Side-chain changes in an antibody against a bacterial SpoVG family protein

The target is a bacterial SpoVG family protein, with this sequence: MQDAPAPERVSLRVVAHDFAYVSVRLPGVSLSGIQAKRDGMGRVRLVFPVTTGRDGQEYPLMALQPGTLEAVTRAVTTAWAEASRPSQGVH

The starting antibody Fv, numbered sequentially along each chain, is: VH: QVQLQQSGPELEKPGASVKISCKASGYNIADKFMNWVKQSHGKSLEWIGLIYSEIDQISYNQKFRGKATLTVDKSSSTAYMDLLSLTSEDSAVYFCARLNFSDFSFDYWGSGTPVTVSS VL: DIELTQSPAIMSASPGEKVTMTCSASSSVSGIHWYQQKSGTSPKRWIYDTSNLASGVPGRFSGSGSGNSYSLTISSVEAEDDATYYCQQNDNNHMTFGSGTKVEIK

Every structure here, and every verdict on whether a change helps, harms or leaves binding alone, comes from computation rather than measurement.

The first variant, heavy-chain K32->Y in CDR-H1, is predicted to boost binding. The lysine forms a salt bridge with E70, on a target helix, whereas the tyrosine makes only glancing contact with E70 and nearby R74. Giving up a charge pair for so little looks like a poor trade, and the contacts alone do not explain the gain. One possibility is that a neutral ring suits a patch bearing both charges better than a lysine, which attracts the glutamate but repels the arginine. Y32 is carried forward.

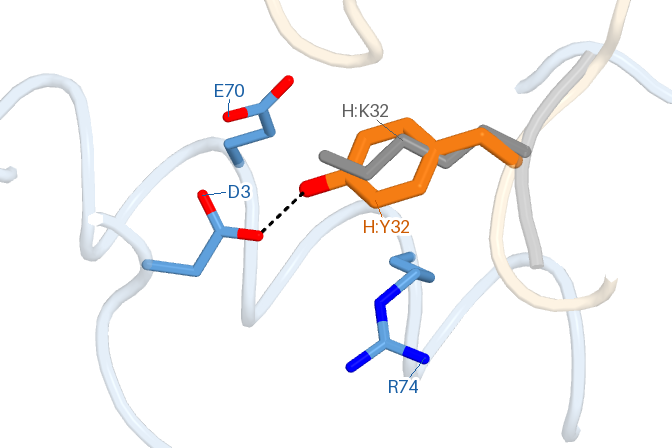
Heavy-chain K32->Y near target D3, E70 and R74, with the old side chain in gray, the new one in orange and target residues in blue. Only one of the repeated predictions is pictured each time, with dashes for its possible hydrogen bonds; the discussion ignores those that don't recur across predictions.

With heavy-chain D56->Y, in CDR-H2, binding is predicted to diminish. The aspartate pairs with R85 in a target loop, while the tyrosine finds no lasting partner. Heavy-chain I55 picks up a contact with R85, but heavy-chain E54 now lies near the like charge of target E82, and contacts with target E70 and R43 are lost elsewhere. The salt bridge seems worth keeping, and D56 stays.

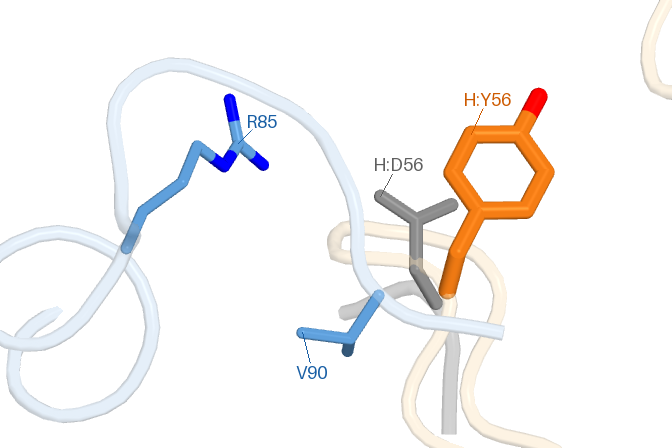
Heavy-chain D56->Y, shown with target R85 and V90.

Next door, heavy-chain Q57->I is predicted to be severely damaging. The glutamine rests against M41, a target loop residue also contacted by heavy-chain W47, L50 and S59 and light-chain M95. The isoleucine only grazes M41 and G42. A hydrophobic residue might seem the natural partner for methionine, but isoleucine branches close to the backbone and probably cannot follow the path of the longer, more flexible glutamine. The change is dropped.

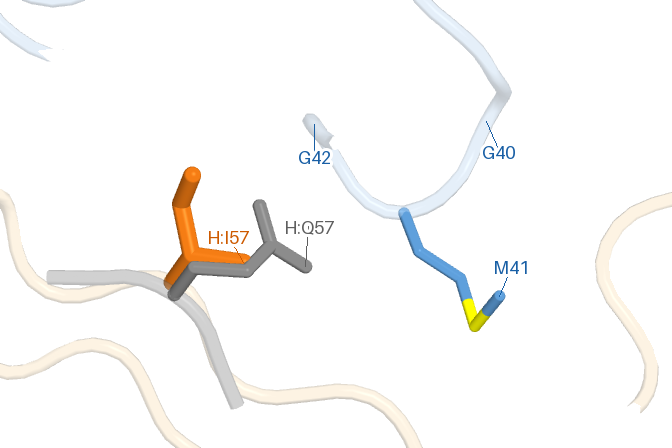
Heavy-chain Q57->I beside target G40, M41 and G42.

In CDR-H3, heavy-chain F101->Y is predicted to be tolerated, ranking about level with the best design so far. Both rings lie against the target helix at E70, T73, R74 and T77, so the added hydroxyl leaves that footprint intact. Elsewhere, heavy-chain Y32 gains a hydrogen bond to E70, and heavy-chain E54 gains a backbone hydrogen bond to target R85 while nearing the like charge of E82. Light-chain M95 loses touch with target M41 and R43. These shifts may cancel out, and F101 is retained.

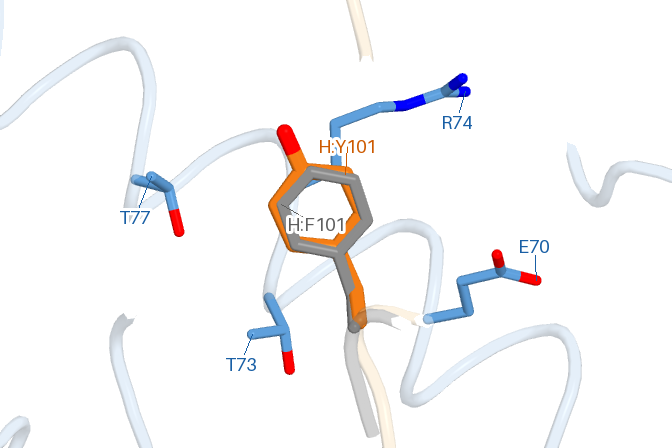
Heavy-chain F101->Y with target E70, T73, R74 and T77.

A larger ring at the same position, heavy-chain F101->W, is likewise predicted to leave binding about unchanged. Tryptophan covers the same helix residues as phenylalanine. Heavy-chain Y32 again bonds to E70 and heavy-chain I55 reaches target T78, while heavy-chain F33 loses target T77 and light-chain N93 loses target D39. Taken together, these substitutions suggest a surface that accepts an aromatic face without rewarding extra size. Phenylalanine remains in place.

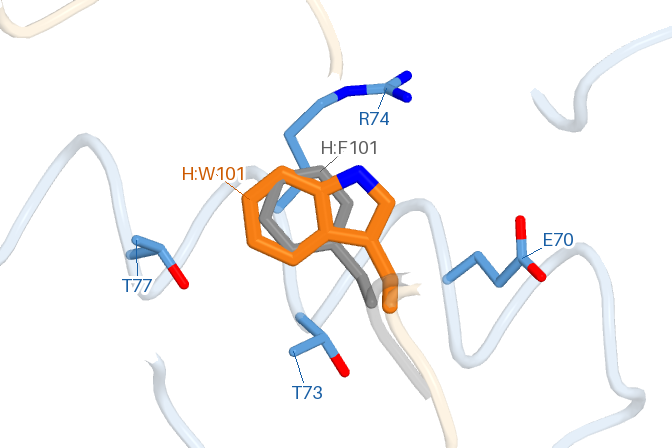
Heavy-chain F101->W with target E70, T73, R74 and T77.

Heavy-chain S59->L, back in CDR-H2, is predicted to diminish binding sharply. The serine is one of the residues gathered around target M41. With leucine there, the complex cannot be modelled reliably, so there are no trustworthy new contacts to compare. A reasonable guess is that the larger side chain takes up room that the methionine needs. The design keeps S59.

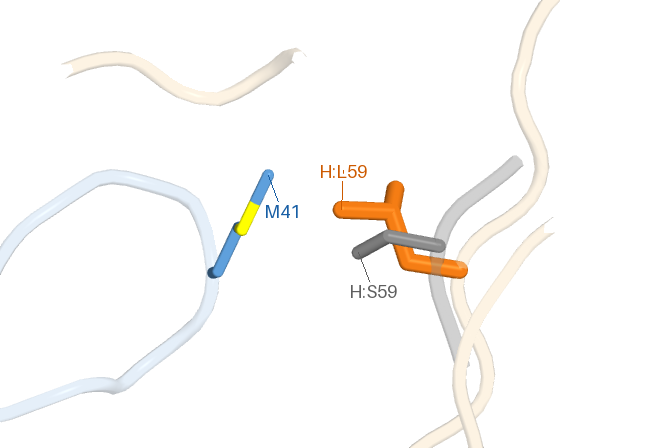
Heavy-chain S59->L and target M41.

For heavy-chain I55->T, also in CDR-H2, the prediction is that binding diminishes. Isoleucine touches A81 on the target helix, and threonine still does, although light-chain N93 loses its contacts with target D39 and M41. Threonine keeps the branched shape but is smaller and more polar, so it may make a poorer partner for the alanine methyl group. The weakened contacts across the interface could also contribute. I55 is kept.

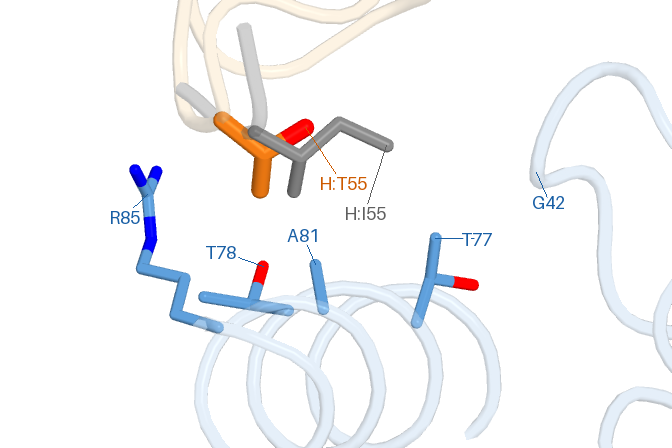
Heavy-chain I55->T near target G42, T77, T78, A81 and R85.

Removing a CDR-H3 side chain with heavy-chain F104->G is predicted to be highly damaging. The phenylalanine lies along a target strand, against R43, V44 and R45. The glycine variant yields no dependable bound arrangement, which leaves the explanation uncertain. Glycine offers nothing to cover the strand and also makes a loop more flexible, and either effect could matter. This variant is set aside.

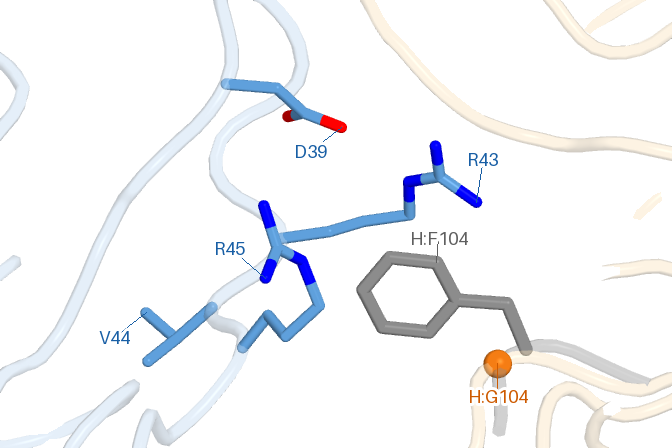
Heavy-chain F104->G alongside target D39, R43, V44 and R45.

Enlarging a CDR-H1 ring with heavy-chain F33->W is predicted to reduce binding greatly. Both side chains contact target G42, R43 and T77, bridging strand and helix, so the differences lie elsewhere. Heavy-chain Q57 and S59 stop nestling against target M41, and light-chain N93 loses target D39. New hydrogen bonds, from Q57 to the M41 backbone and from light-chain N90 to R43, evidently do not compensate. The bulkier ring may disturb the fit around the methionine, and F33 stays.

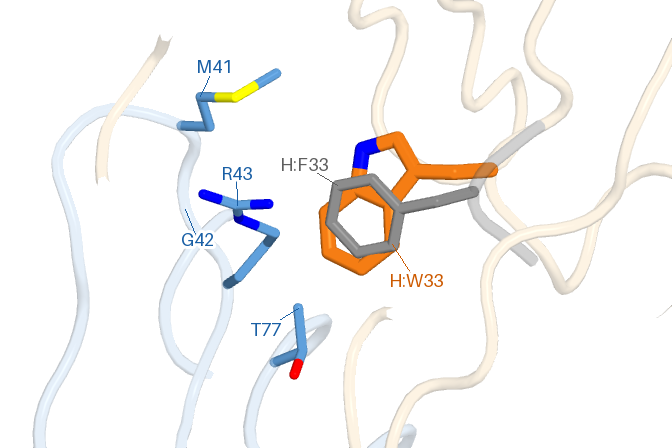
Heavy-chain F33->W among target M41, G42, R43 and T77.

Heavy-chain D31->F, in the same loop, is predicted to do serious damage to binding. The aspartate forms a salt bridge with target R74 in the starting design, though it only brushes R74 in the best design so far. Phenylalanine makes no consistent target contact, and light-chain N93 again loses target D39. These small differences do not account for so large a drop, but the change does remove a negative charge near an arginine and may leave a hydrophobic ring exposed. D31 is retained.

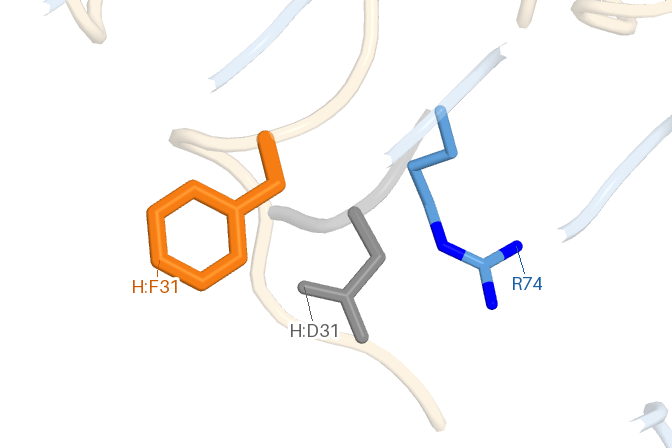
Heavy-chain D31->F and target R74.

The change heavy-chain F104->H, in CDR-H3, is predicted to be advantageous. Like phenylalanine, histidine lies against target R43 and R45, but it replaces the nonpolar contact with V44 by a hydrogen bond to that residue's backbone. An exposed strand offers backbone polar groups that a phenyl ring cannot satisfy. Read alongside the glycine result, this suggests that the site favors a ring, especially one that can also hydrogen bond. Light-chain N93 loses target D39 here too, so that loss is not a reliable sign of harm. H104 joins Y32 in the best design so far.

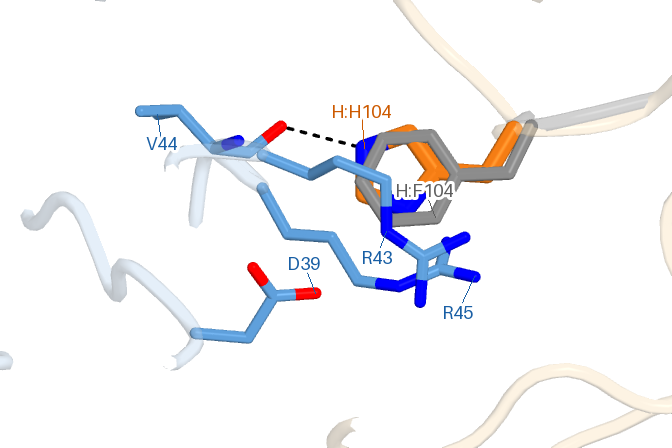
Heavy-chain F104->H alongside target D39, R43, V44 and R45.

Binding is predicted to get a further boost from heavy-chain N100->T, also in CDR-H3. The asparagine hydrogen bonds to target E70, which the threonine scarcely reaches. However, heavy-chain S102 now bonds to E70 through both its backbone and its side chain. Heavy-chain D31 loses the salt bridge it had regained with target R74, and heavy-chain F33 loses contact with target G42. The branched threonine plausibly helps by shaping the loop so that a neighbor holds the glutamate better. T100 is carried forward.

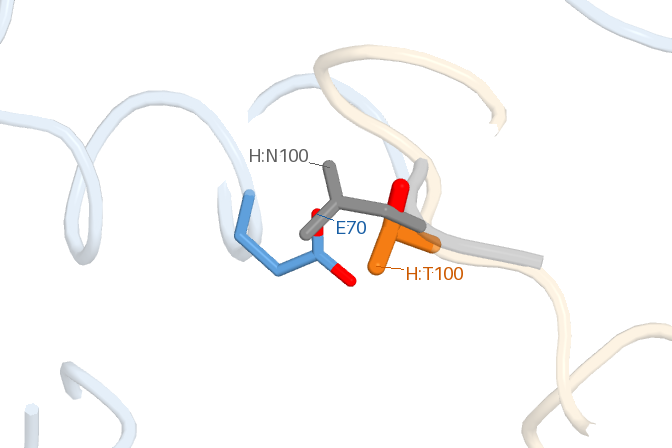
Heavy-chain N100->T and target E70.

In CDR-L1, light-chain G31->Y is predicted to be tolerated, with no clear gain. Glycine has no regular contact with the target, whereas tyrosine lies against target R45, and light-chain D49 forms a salt bridge with the same arginine. Meanwhile heavy-chain H104 loses both the hydrogen bond and the close contact it has with R45 in the best design so far. The arginine seems simply to exchange partners, so the glycine stays.

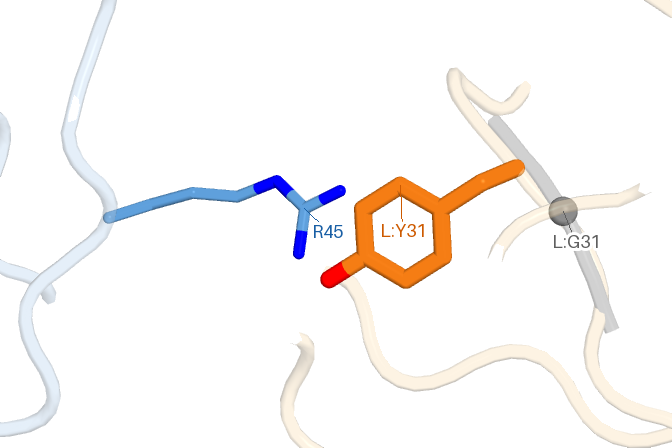
Light-chain G31->Y and target R45.

Heavy-chain Y52->L, in CDR-H2, is predicted to make little difference to binding. The tyrosine touches T78 on the target helix, and the leucine has no persistent contact. At the same time, heavy-chain D31 recovers its salt bridge and backbone hydrogen bond with target R74. Either the T78 contact contributes little or the restored interactions offset its loss. Y52 is kept.

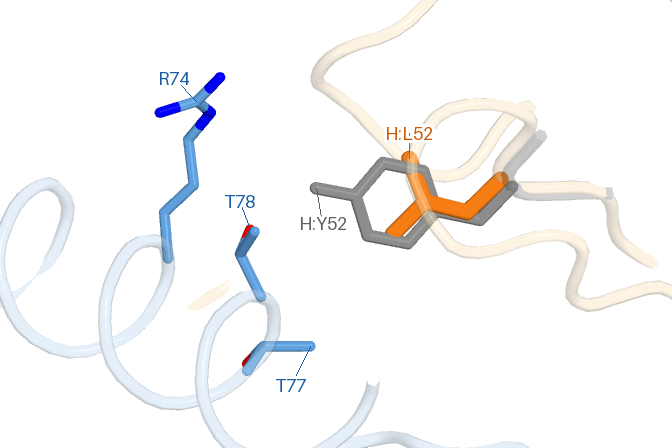
Heavy-chain Y52->L near target R74, T77 and T78.

Lengthening a CDR-H1 side chain with heavy-chain D31->E is predicted to diminish binding. Both acids make only marginal contact with target R74, so the added reach brings nothing, and heavy-chain D56 loses its salt bridge with target R85. Since glutamate and phenylalanine both fare worse than aspartate, charge alone cannot explain the preference. The short side chain may suit the local loop shape, though the contacts do not establish this. D31 remains.

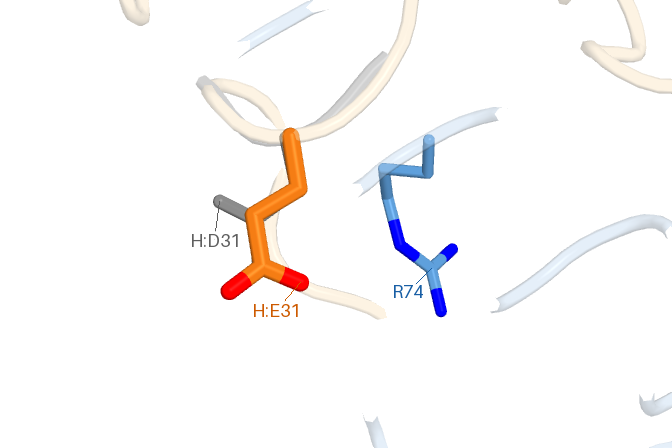
Heavy-chain D31->E and target R74.

The best design overall combines heavy-chain K32->Y, N100->T and F104->H with the original light chain. It is predicted to bind far better than the starting antibody, and its interface is modelled with confidence. In that model, Y32 lies against target R74 and hydrogen bonds to it.

Its sequence is: VH: QVQLQQSGPELEKPGASVKISCKASGYNIADYFMNWVKQSHGKSLEWIGLIYSEIDQISYNQKFRGKATLTVDKSSSTAYMDLLSLTSEDSAVYFCARLTFSDHSFDYWGSGTPVTVSS VL: DIELTQSPAIMSASPGEKVTMTCSASSSVSGIHWYQQKSGTSPKRWIYDTSNLASGVPGRFSGSGSGNSYSLTISSVEAEDDATYYCQQNDNNHMTFGSGTKVEIK

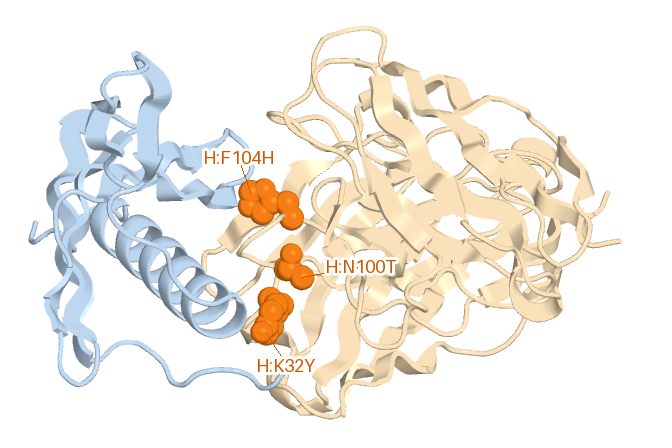
The whole final complex, with the target in pale blue, the antibody in pale orange and the side chains that differ from the start as orange spheres.

The predictions favor a binder that holds the target's M41 loop, the R43 to R45 strand and the helix face from L69 to A81 together. Around M41, they favor preserving the existing fit, with a flexible glutamine at heavy-chain 57, a small serine at heavy-chain 59 and phenylalanine rather than tryptophan at heavy-chain 33. Along the strand, the preferred residue at heavy-chain 104 is histidine, a ring that covers the arginines and bonds to the V44 backbone.

On the helix, the predictions favor tyrosine at heavy-chain 32 beside R74 and an aromatic ring at heavy-chain 101, where phenylalanine, tyrosine and tryptophan serve about equally. Threonine at heavy-chain 100 goes with hydrogen bonding between heavy-chain S102 and target E70. Farther along, A81 is best met by the nonpolar isoleucine at heavy-chain 55, and R85 by the aspartate at heavy-chain 56. The changes to avoid are crowding or reshaping the surroundings of M41, stripping away the ring on the strand, removing the charge partner of R85 and replacing heavy-chain D31 with a larger residue. New contacts that merely displace existing ones, as at R45, bring no predicted benefit.